# A helical minibinder for a Parafilimonas DUF4251 protein

The target, a DUF4251 domain-containing protein from Parafilimonas: MKKTILLLFAVIFISELYAQDSTSAIKSLLDSKRYSFIPQTMNPLRGRTRQLTSSFSLDVKGDSLVVYLPYVGTAYSAPVNPSDAGYNFTSADYEYTVKEGKKGRYEVSMKIKDRFSGTVFYLTVFDNKTALLQATSNDKQGISYNGYIKQGK

The starting binder, 77 residues long: DEYLRLYIRLYELNKAMIREKRRRLRRLQREPPSPEVREEIRETREMLRYLEVPKEFMRREIREMAREILEEERHNQ

The predicted pose of the binder on its target:
């Protein structure tokens, strides 16, 4: 009787630790605001999915958001500088919200406050750290990227 | 306002991509079987699974922002 009760208690306790550890890892990474999204493919609204190099990223660095993402699609106004065709900027003023979804998934909203053209990024993070990033701005039609997140320095 | 409009555009993008991927999946399922066609079907189904996840959250975000704007308008009237 006593050994059976101890066994059941140990099984319950181990199960709680395992589940908590798995969820805590991704949530802890997102809450740390020290990670990068690494795009592997780009999915414009129109046109083919394109494979990307490893030189692009969206880096969450505490109070700073460092963005270097390619863009293909409709721009509603010409860029001031031709080299600014994509998303290539650092923000020091962005709103950051993390919401937990079902099955260990997370939704991260980033609203850029310190740019001439308002910009939003919406990041869906799956329980295996793969991620879908969706982006639009006042001057660019929406686009999405598939990739993954990793811990930053 | 500005961010509400941007979220609506993201939500419409998400829905448009789902519709396009569903059409693509139907075309692929009618093609003769091959390793290439099977891989394209697998990739298209996976992309549909990814796109369905943010859709509900985007709708919820839009609804919350719209509710806040309407509450402010009623308070100011």
């Amino acid at each position: 009787m006593k050994k059976t009760i101890l066994l059941l208690f140990a099984v319950i306790f181990i199960s709680e630790l395992y589940a908590q550890d798995s969820t805590s890892a991704i949530k802890s990474l997102l809450d740390s605001k020290r990670y990068s999204f690494i795009p592997q493919t780009m999915n414009p609204l129109r046109g083919r999915t394109r494979q990307l190099t490893s030189s692009f990223s969206l880096d969450v660095k505490g109070d700073s958001l460092v963005v270097y993402l390619p863009y293909v699609g409709t721009a509603y106004s010409a860029p001031v500088n031709p080299s600014d065709a994509g998303y290539n900027f650092t923000s020091a003023d962005y709103e950051y919200t993390v919401k937990e979804g079902k099955k260990g998934r997370y939704e991260v909203s980033m609203k850029i406050k310190d740019r001439f053209s308002g910009t939003v990024f919406y990041l869906t993070v799956f329980d295996n750290k793969t991620a879908l990033l969706q982006a639009t701005s006042n001057d660019k039609q929406g686009i999405s990227y598939n990739g993954y997140i990793k811990q930053g320095k | 306002d500005e961010y509400l409009r941007l979220y609506i555009r993201l939500y419409e993008l998400n829905k448009a991509m789902i519709r396009e991927k569903r059409r693509r999946l139907r075309r692929l399922q009618r093609e003769p079987p091959s390793p290439e066609v099977r891989e394209e079907i697998r990739e298209t189904r996976e992309m549909l699974r990814y796109l369905e996840v943010p859709k509900e959250f985007m709708r919820r975000e839009i609804r919350e922002m719209a509710r806040e704007i309407l509450e402010e308008e009623r308070h100011n009237q």

The site is mostly β-sheet. Binder helix 1 lies across target V120 and Q134 to N138, while helix 2 covers target Y122, F126 and L132 and reaches K99. All structures here are computed, and every effect on binding is a model's judgment of the interface, not a measurement. Each variant is made from the current lead, initially the starting binder.

## P54N

Problem: If the P54N variant were built, would it be expected to outbind the current lead?

Solution: Probably not; it falls short. P54, in helix 2, rests against target L132. With asparagine, the model cannot place the binder reliably. Proline's compact, nonpolar ring may suit this spot, or its rigidity may shape the helix.

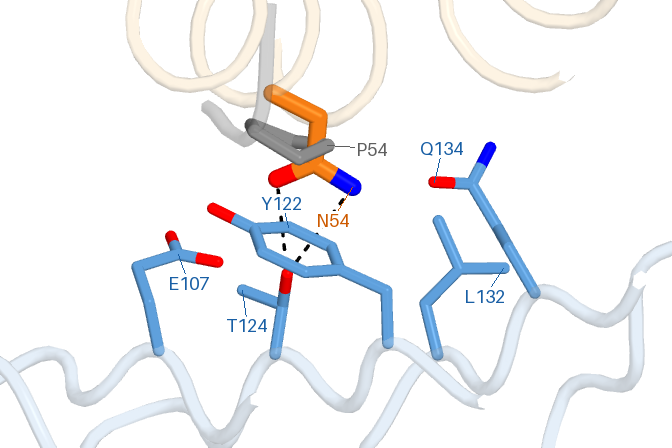
P54N near target Y122, T124 and L132, with the old side chain gray, the new one orange and target residues blue. In every panel, a dashed line is a polar contact in that particular model; the text counts only contacts that most of the models share.

## E2A

Problem: True or false: E2A is predicted to cost some binding.

Solution: False; binding is retained. At the start of helix 1, E2 hydrogen-bonds to target N138 and the G118 backbone. Alanine makes no lasting contact, so these peripheral bonds seem dispensable, perhaps because water competes for them.

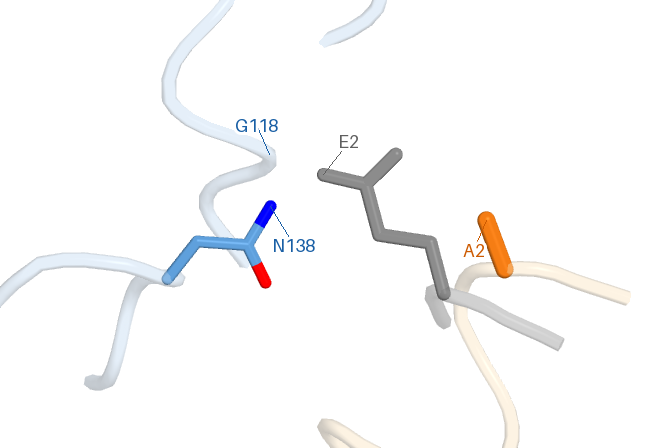
E2A beside target G118 and N138.

## L10A

Problem: Is L10A predicted to bind more strongly than the current lead?

Solution: No, more weakly. L10, in helix 1, nestles among target V120, Q134, A135 and T136. Alanine only grazes Q134 and T136, probably leaving the space underfilled. Binder Y50 also loses its hydrogen bond to target T130.

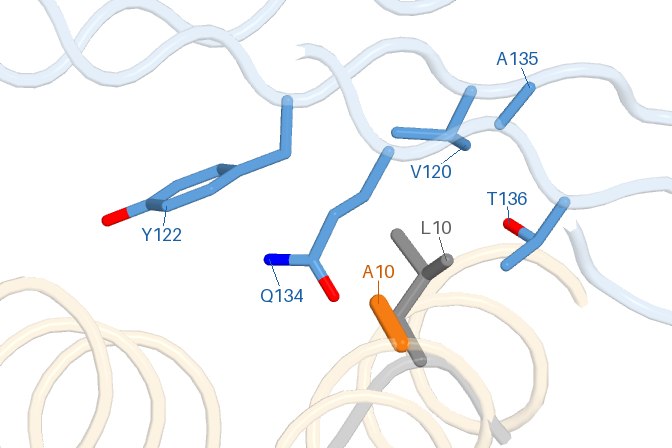
L10A among target V120, Q134, A135 and T136.

## R9F

Problem: Does R9F undermine the current lead's modelled binding?

Solution: No, it keeps pace. R9, in helix 1, hydrogen-bonds to the target's S137 backbone, whereas phenylalanine leans on target T136, apparently an even trade. The Y50 bond to target T130 disappears here too, suggesting it matters little.

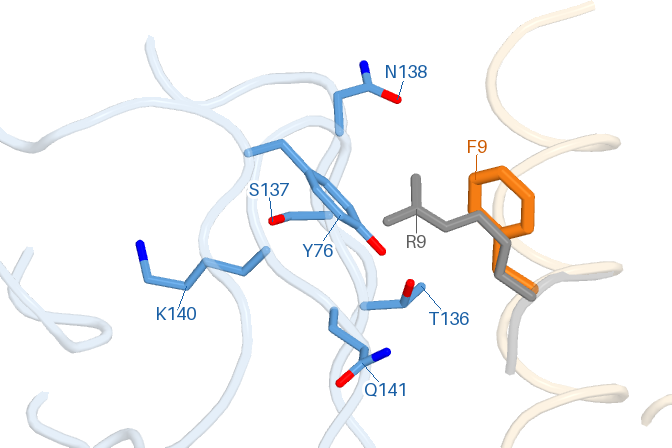
R9F near target T136 and S137.

## K21E

Problem: Can K21E be regarded as beneficial for predicted binding?

Solution: No, it is detrimental. K21, in helix 1, only brushes target T49, and glutamate finds no stable partner. So small a contact does not explain the loss, though the reversed charge may contribute.

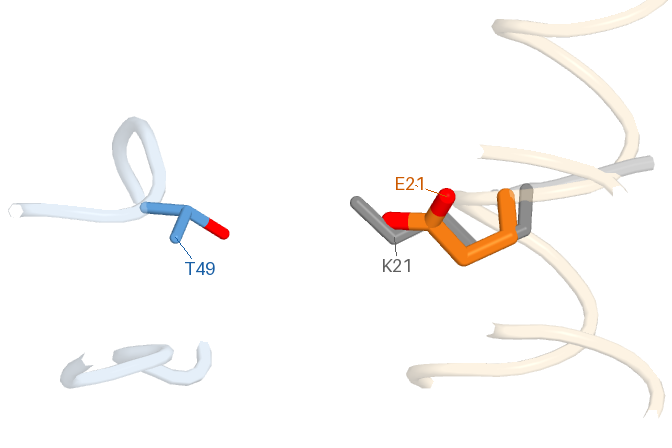
K21E beside target T49.

## L10N

Problem: Would L10N be expected to beat the current lead?

Solution: Probably not; it does worse. Asparagine touches target Y122 and T136 but gives up leucine's contacts with V120, Q134 and A135. Taken with L10A, this suggests that the position needs both bulk and nonpolar character.

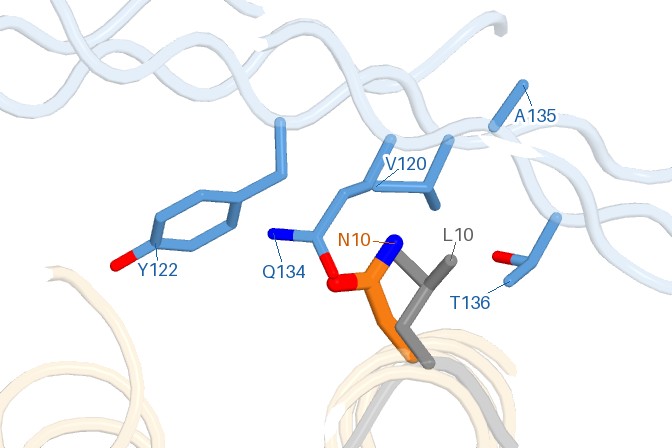
L10N among target V120, Y122, Q134 and T136.

## F57W

Problem: True or false: F57W would reduce modelled binding.

Solution: False; it holds steady. F57, in helix 2, lies over target G101 and E107, where glycine leaves room for a flat ring. Tryptophan keeps these contacts and reaches target E100, with no evident benefit.

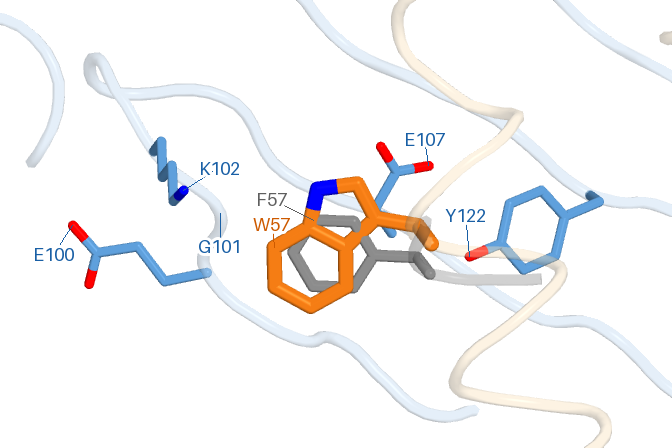
F57W over target E100, G101 and E107.

## P54R

Problem: Is P54R a stronger predicted binder than the current lead?

Solution: No, far weaker. Arginine replaces the proline against target L132, and again no trustworthy binding arrangement emerges. A long, charged side chain is plausibly even harder to accommodate here than asparagine.

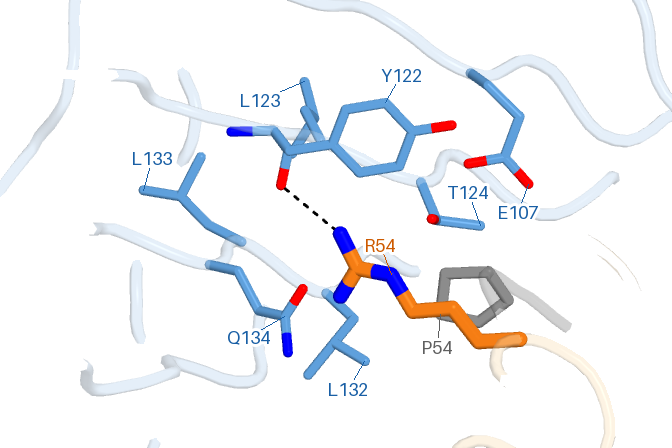
P54R near target Y122, T124, L132 and Q134.

## L51F

Problem: Does L51F undermine the current lead's computed hold on the target?

Solution: No, it builds on it. L51, in helix 2, hardly reaches target L132. Phenylalanine settles against L132 and S144, probably filling spare room. Binder N14 also draws against target Q134, and binder P54 against target T124. This variant becomes the current lead.

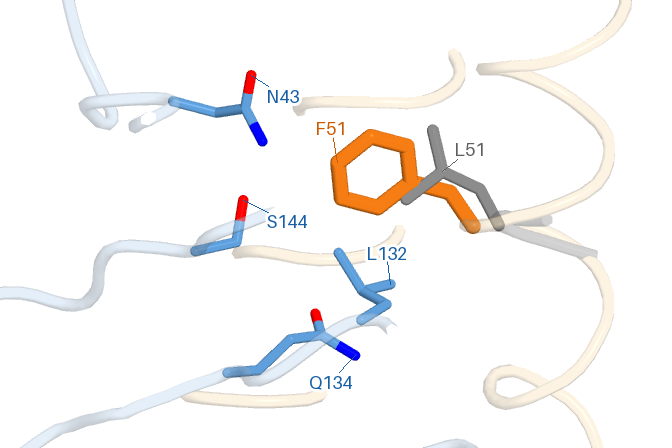
L51F near target L132 and S144, with the old binder overlaid on the new pose.

## M58N

Problem: Does M58N count as beneficial for modelled binding?

Solution: No, it is strongly detrimental. M58, in helix 2, spans target Y122 and Q134. Asparagine keeps only Y122, and binder N14 loses its snug fit against Q134. A short, polar side chain seems unable to replace methionine's flexible, hydrophobic reach.

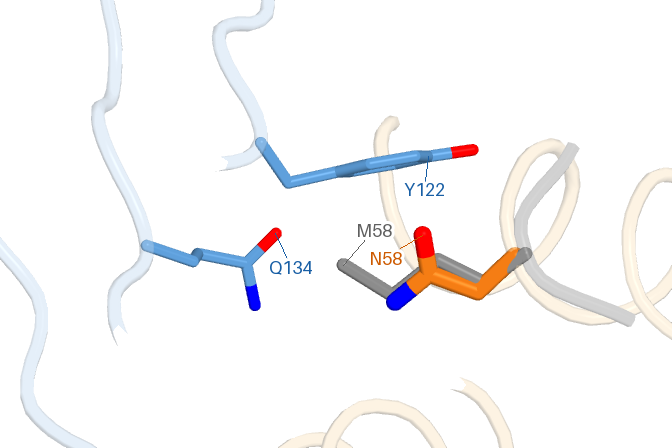
M58N beside target Y122 and Q134.

## K21R

Problem: If K21R were built, would it be expected to surpass the current lead?

Solution: Most likely, yes. Where lysine skims target T49, arginine hydrogen-bonds to the backbone of target P44 and L45. Its guanidinium group can donate to backbone carbonyls, which glutamate cannot do. The pose also shifts: binder E20 forms a salt bridge with target R46, while binder Y3 loses contacts with target I112 and V120. The gain may therefore extend beyond the new bonds. K21R is carried forward.

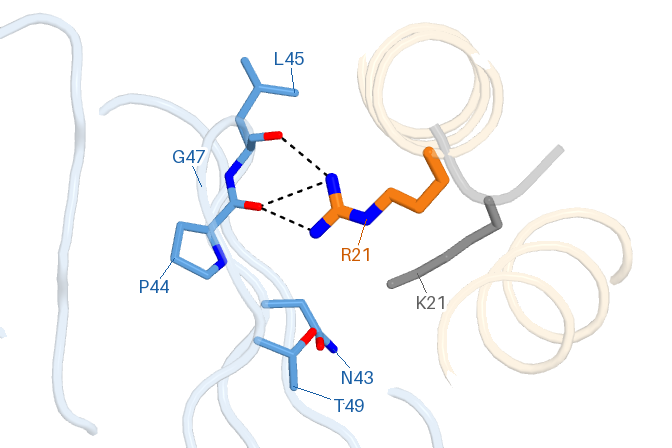
K21R beside target P44, L45 and T49.

## A16Y

Problem: True or false: A16Y would sacrifice some predicted binding.

Solution: True, binding is lost. A16, in helix 1, only just meets target L45, and tyrosine presses against it. Elsewhere, binder Y3 regains its bond to the target's I112 backbone, while binder L10, M17 and E20 lose contacts. The ring may crowd the loop, but the contacts give no clear cause.

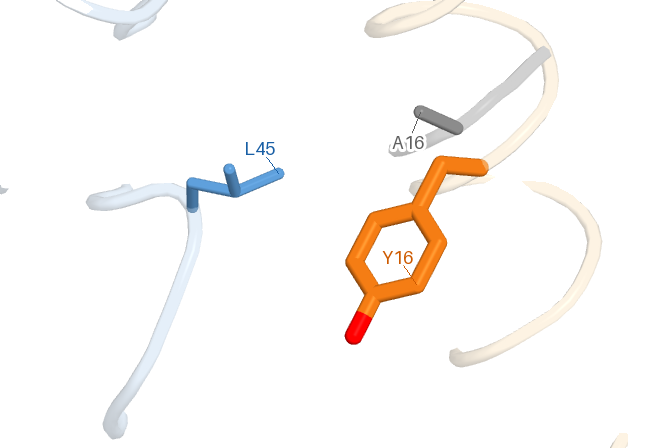
A16Y beside target L45.

## E40H

Problem: Is E40H a stronger binder than the current lead in the model?

Solution: No, weaker. E40, in helix 2, forms a salt bridge with target R48. Histidine, lacking the negative charge, makes no persistent contact. The lost pairing is the likeliest cause, although the distant changes seen with A16Y recur.

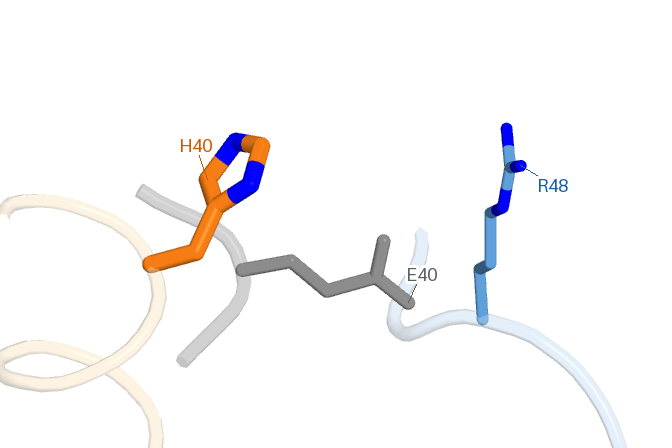
E40H beside target R48.

## L13F

Problem: Does L13F erode the current lead's predicted binding?

Solution: No, it improves it. In the current lead, L13 of helix 1 sits against target G142. Phenylalanine also covers target L45, I143 and S144, its broad ring apparently fitting the space over the glycine. Binder L10, M17 and E20 lose the same contacts as with A16Y and E40H, so those losses alone cannot explain the earlier declines. L13F joins the current lead.

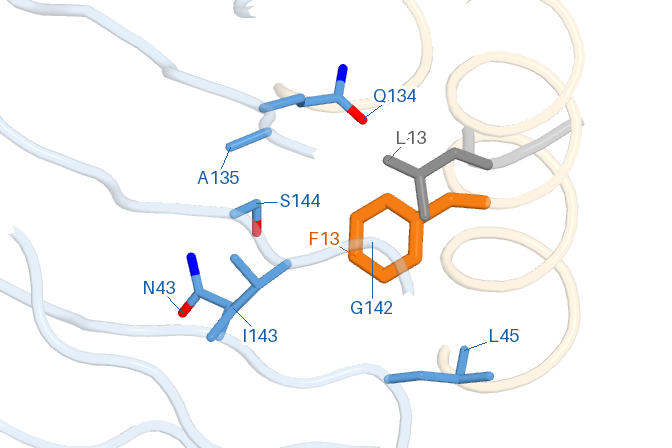
L13F among target L45, G142, I143 and S144.

## E2L

Problem: Can E2L be considered beneficial for computed binding?

Solution: No, it is inconsequential. Leucine gives up the hydrogen bond to target N138 and only skirts G118 and N138. As with alanine, this end of helix 1 seems indifferent to the change.

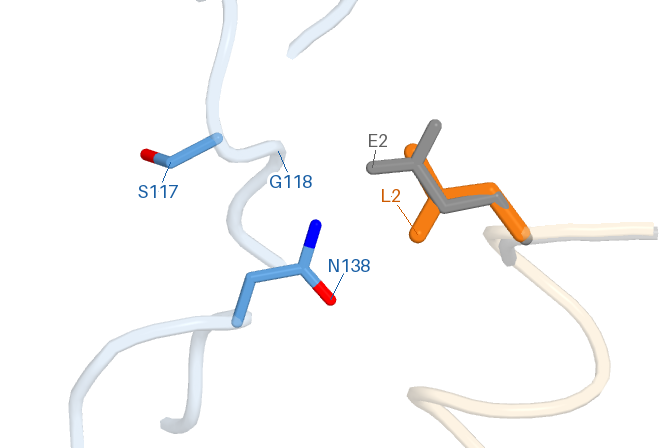
E2L beside target G118 and N138.

## E61D

Problem: Would E61D be expected to outperform the current lead?

Solution: Probably not; they are about even. E61, in helix 2, forms a salt bridge with target K99. The shorter aspartate keeps it and adds a hydrogen bond to target Y122, without evident gain.

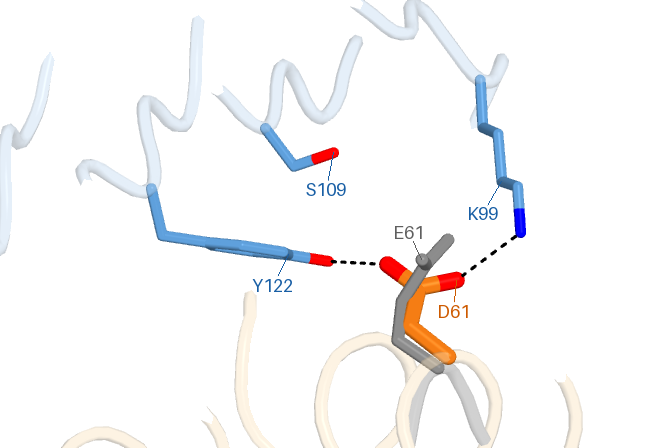
E61D near target K99 and Y122.

## Y3N

Problem: True or false: Y3N is predicted to weaken binding.

Solution: False; binding is retained. Y3, in helix 1, touches target K111, I112, K113 and V120 and bonds to the I112 backbone. Asparagine offers just a hydrogen bond to K111. New contacts may compensate, with binder L6 meeting target K111 and binder L10 meeting target Y122.

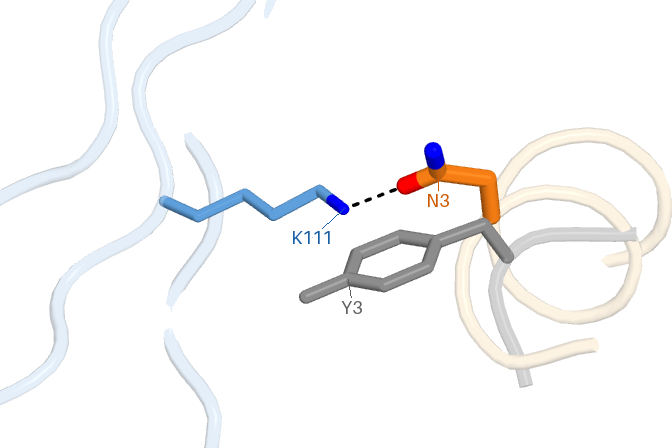
Y3N beside target K111, with the old binder overlaid on the new pose.

## F51L

Problem: Is F51L predicted to bind more tightly than the current lead?

Solution: No, about equally. Restoring leucine reduces close contact with target L132, Q134 and S144 to a light touch on L132 and Q134, while binder P54 returns to L132. The ring's earlier advantage seems to depend on context, perhaps fading once R21 and F13 are present. The current lead keeps F51.

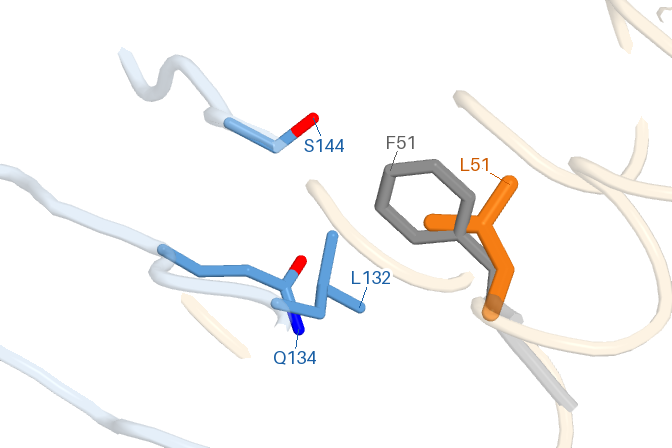
F51L near target L132, Q134 and S144.

## Y50Q

Problem: Does Y50Q undermine the current lead's modelled binding?

Solution: No, it keeps pace. Y50, in helix 2, rests on target F126. Glutamine maintains that contact and hydrogen-bonds to target N146, so a ring appears optional. Binder E61 loses its salt bridge to target K99 with no net penalty.

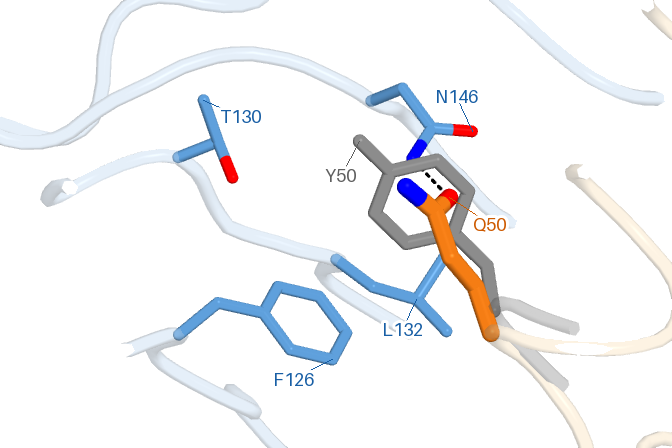
Y50Q near target F126 and N146.

## The final design

The best design overall carries L51F, K21R and L13F. Its predicted binding is far better than the starting binder's, and the interface is modelled with confidence.

Final sequence: DEYLRLYIRLYEFNKAMIRERRRRLRRLQREPPSPEVREEIRETREMLRYFEVPKEFMRREIREMAREILEEERHNQ

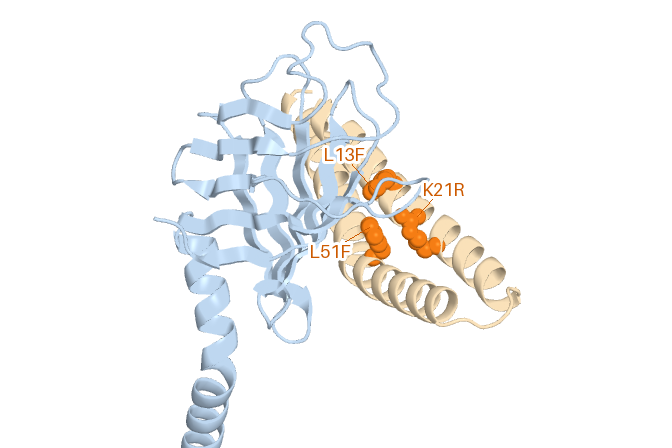
The final complex, with the target pale blue, the binder pale orange and side chains that differ from the start as orange spheres.

## What this target wants

The predictions favor a nonpolar core against the sheet: binder L10 by target V120 and T136, binder M58 across target Y122 and Q134, and proline at binder position 54. An aromatic ring at binder position 13 suits the patch around target G142. Phenylalanine at binder position 51 helps in one background but is interchangeable with leucine later.

At the target's P44 to R48 loop, the predictions favor binder R21 to bond with the backbone and binder E40 to pair with R48. Binder positions 2, 3, 9, 50, 57 and 61 tolerate the substitutions tried, and extra contacts there bring no clear predicted gain.

The changes to avoid, as modelled, are shrinking L10, putting short polar side chains at binder positions 10 or 58, replacing P54 with polar or charged residues, and introducing tyrosine at 16, glutamate at 21 or histidine at 40.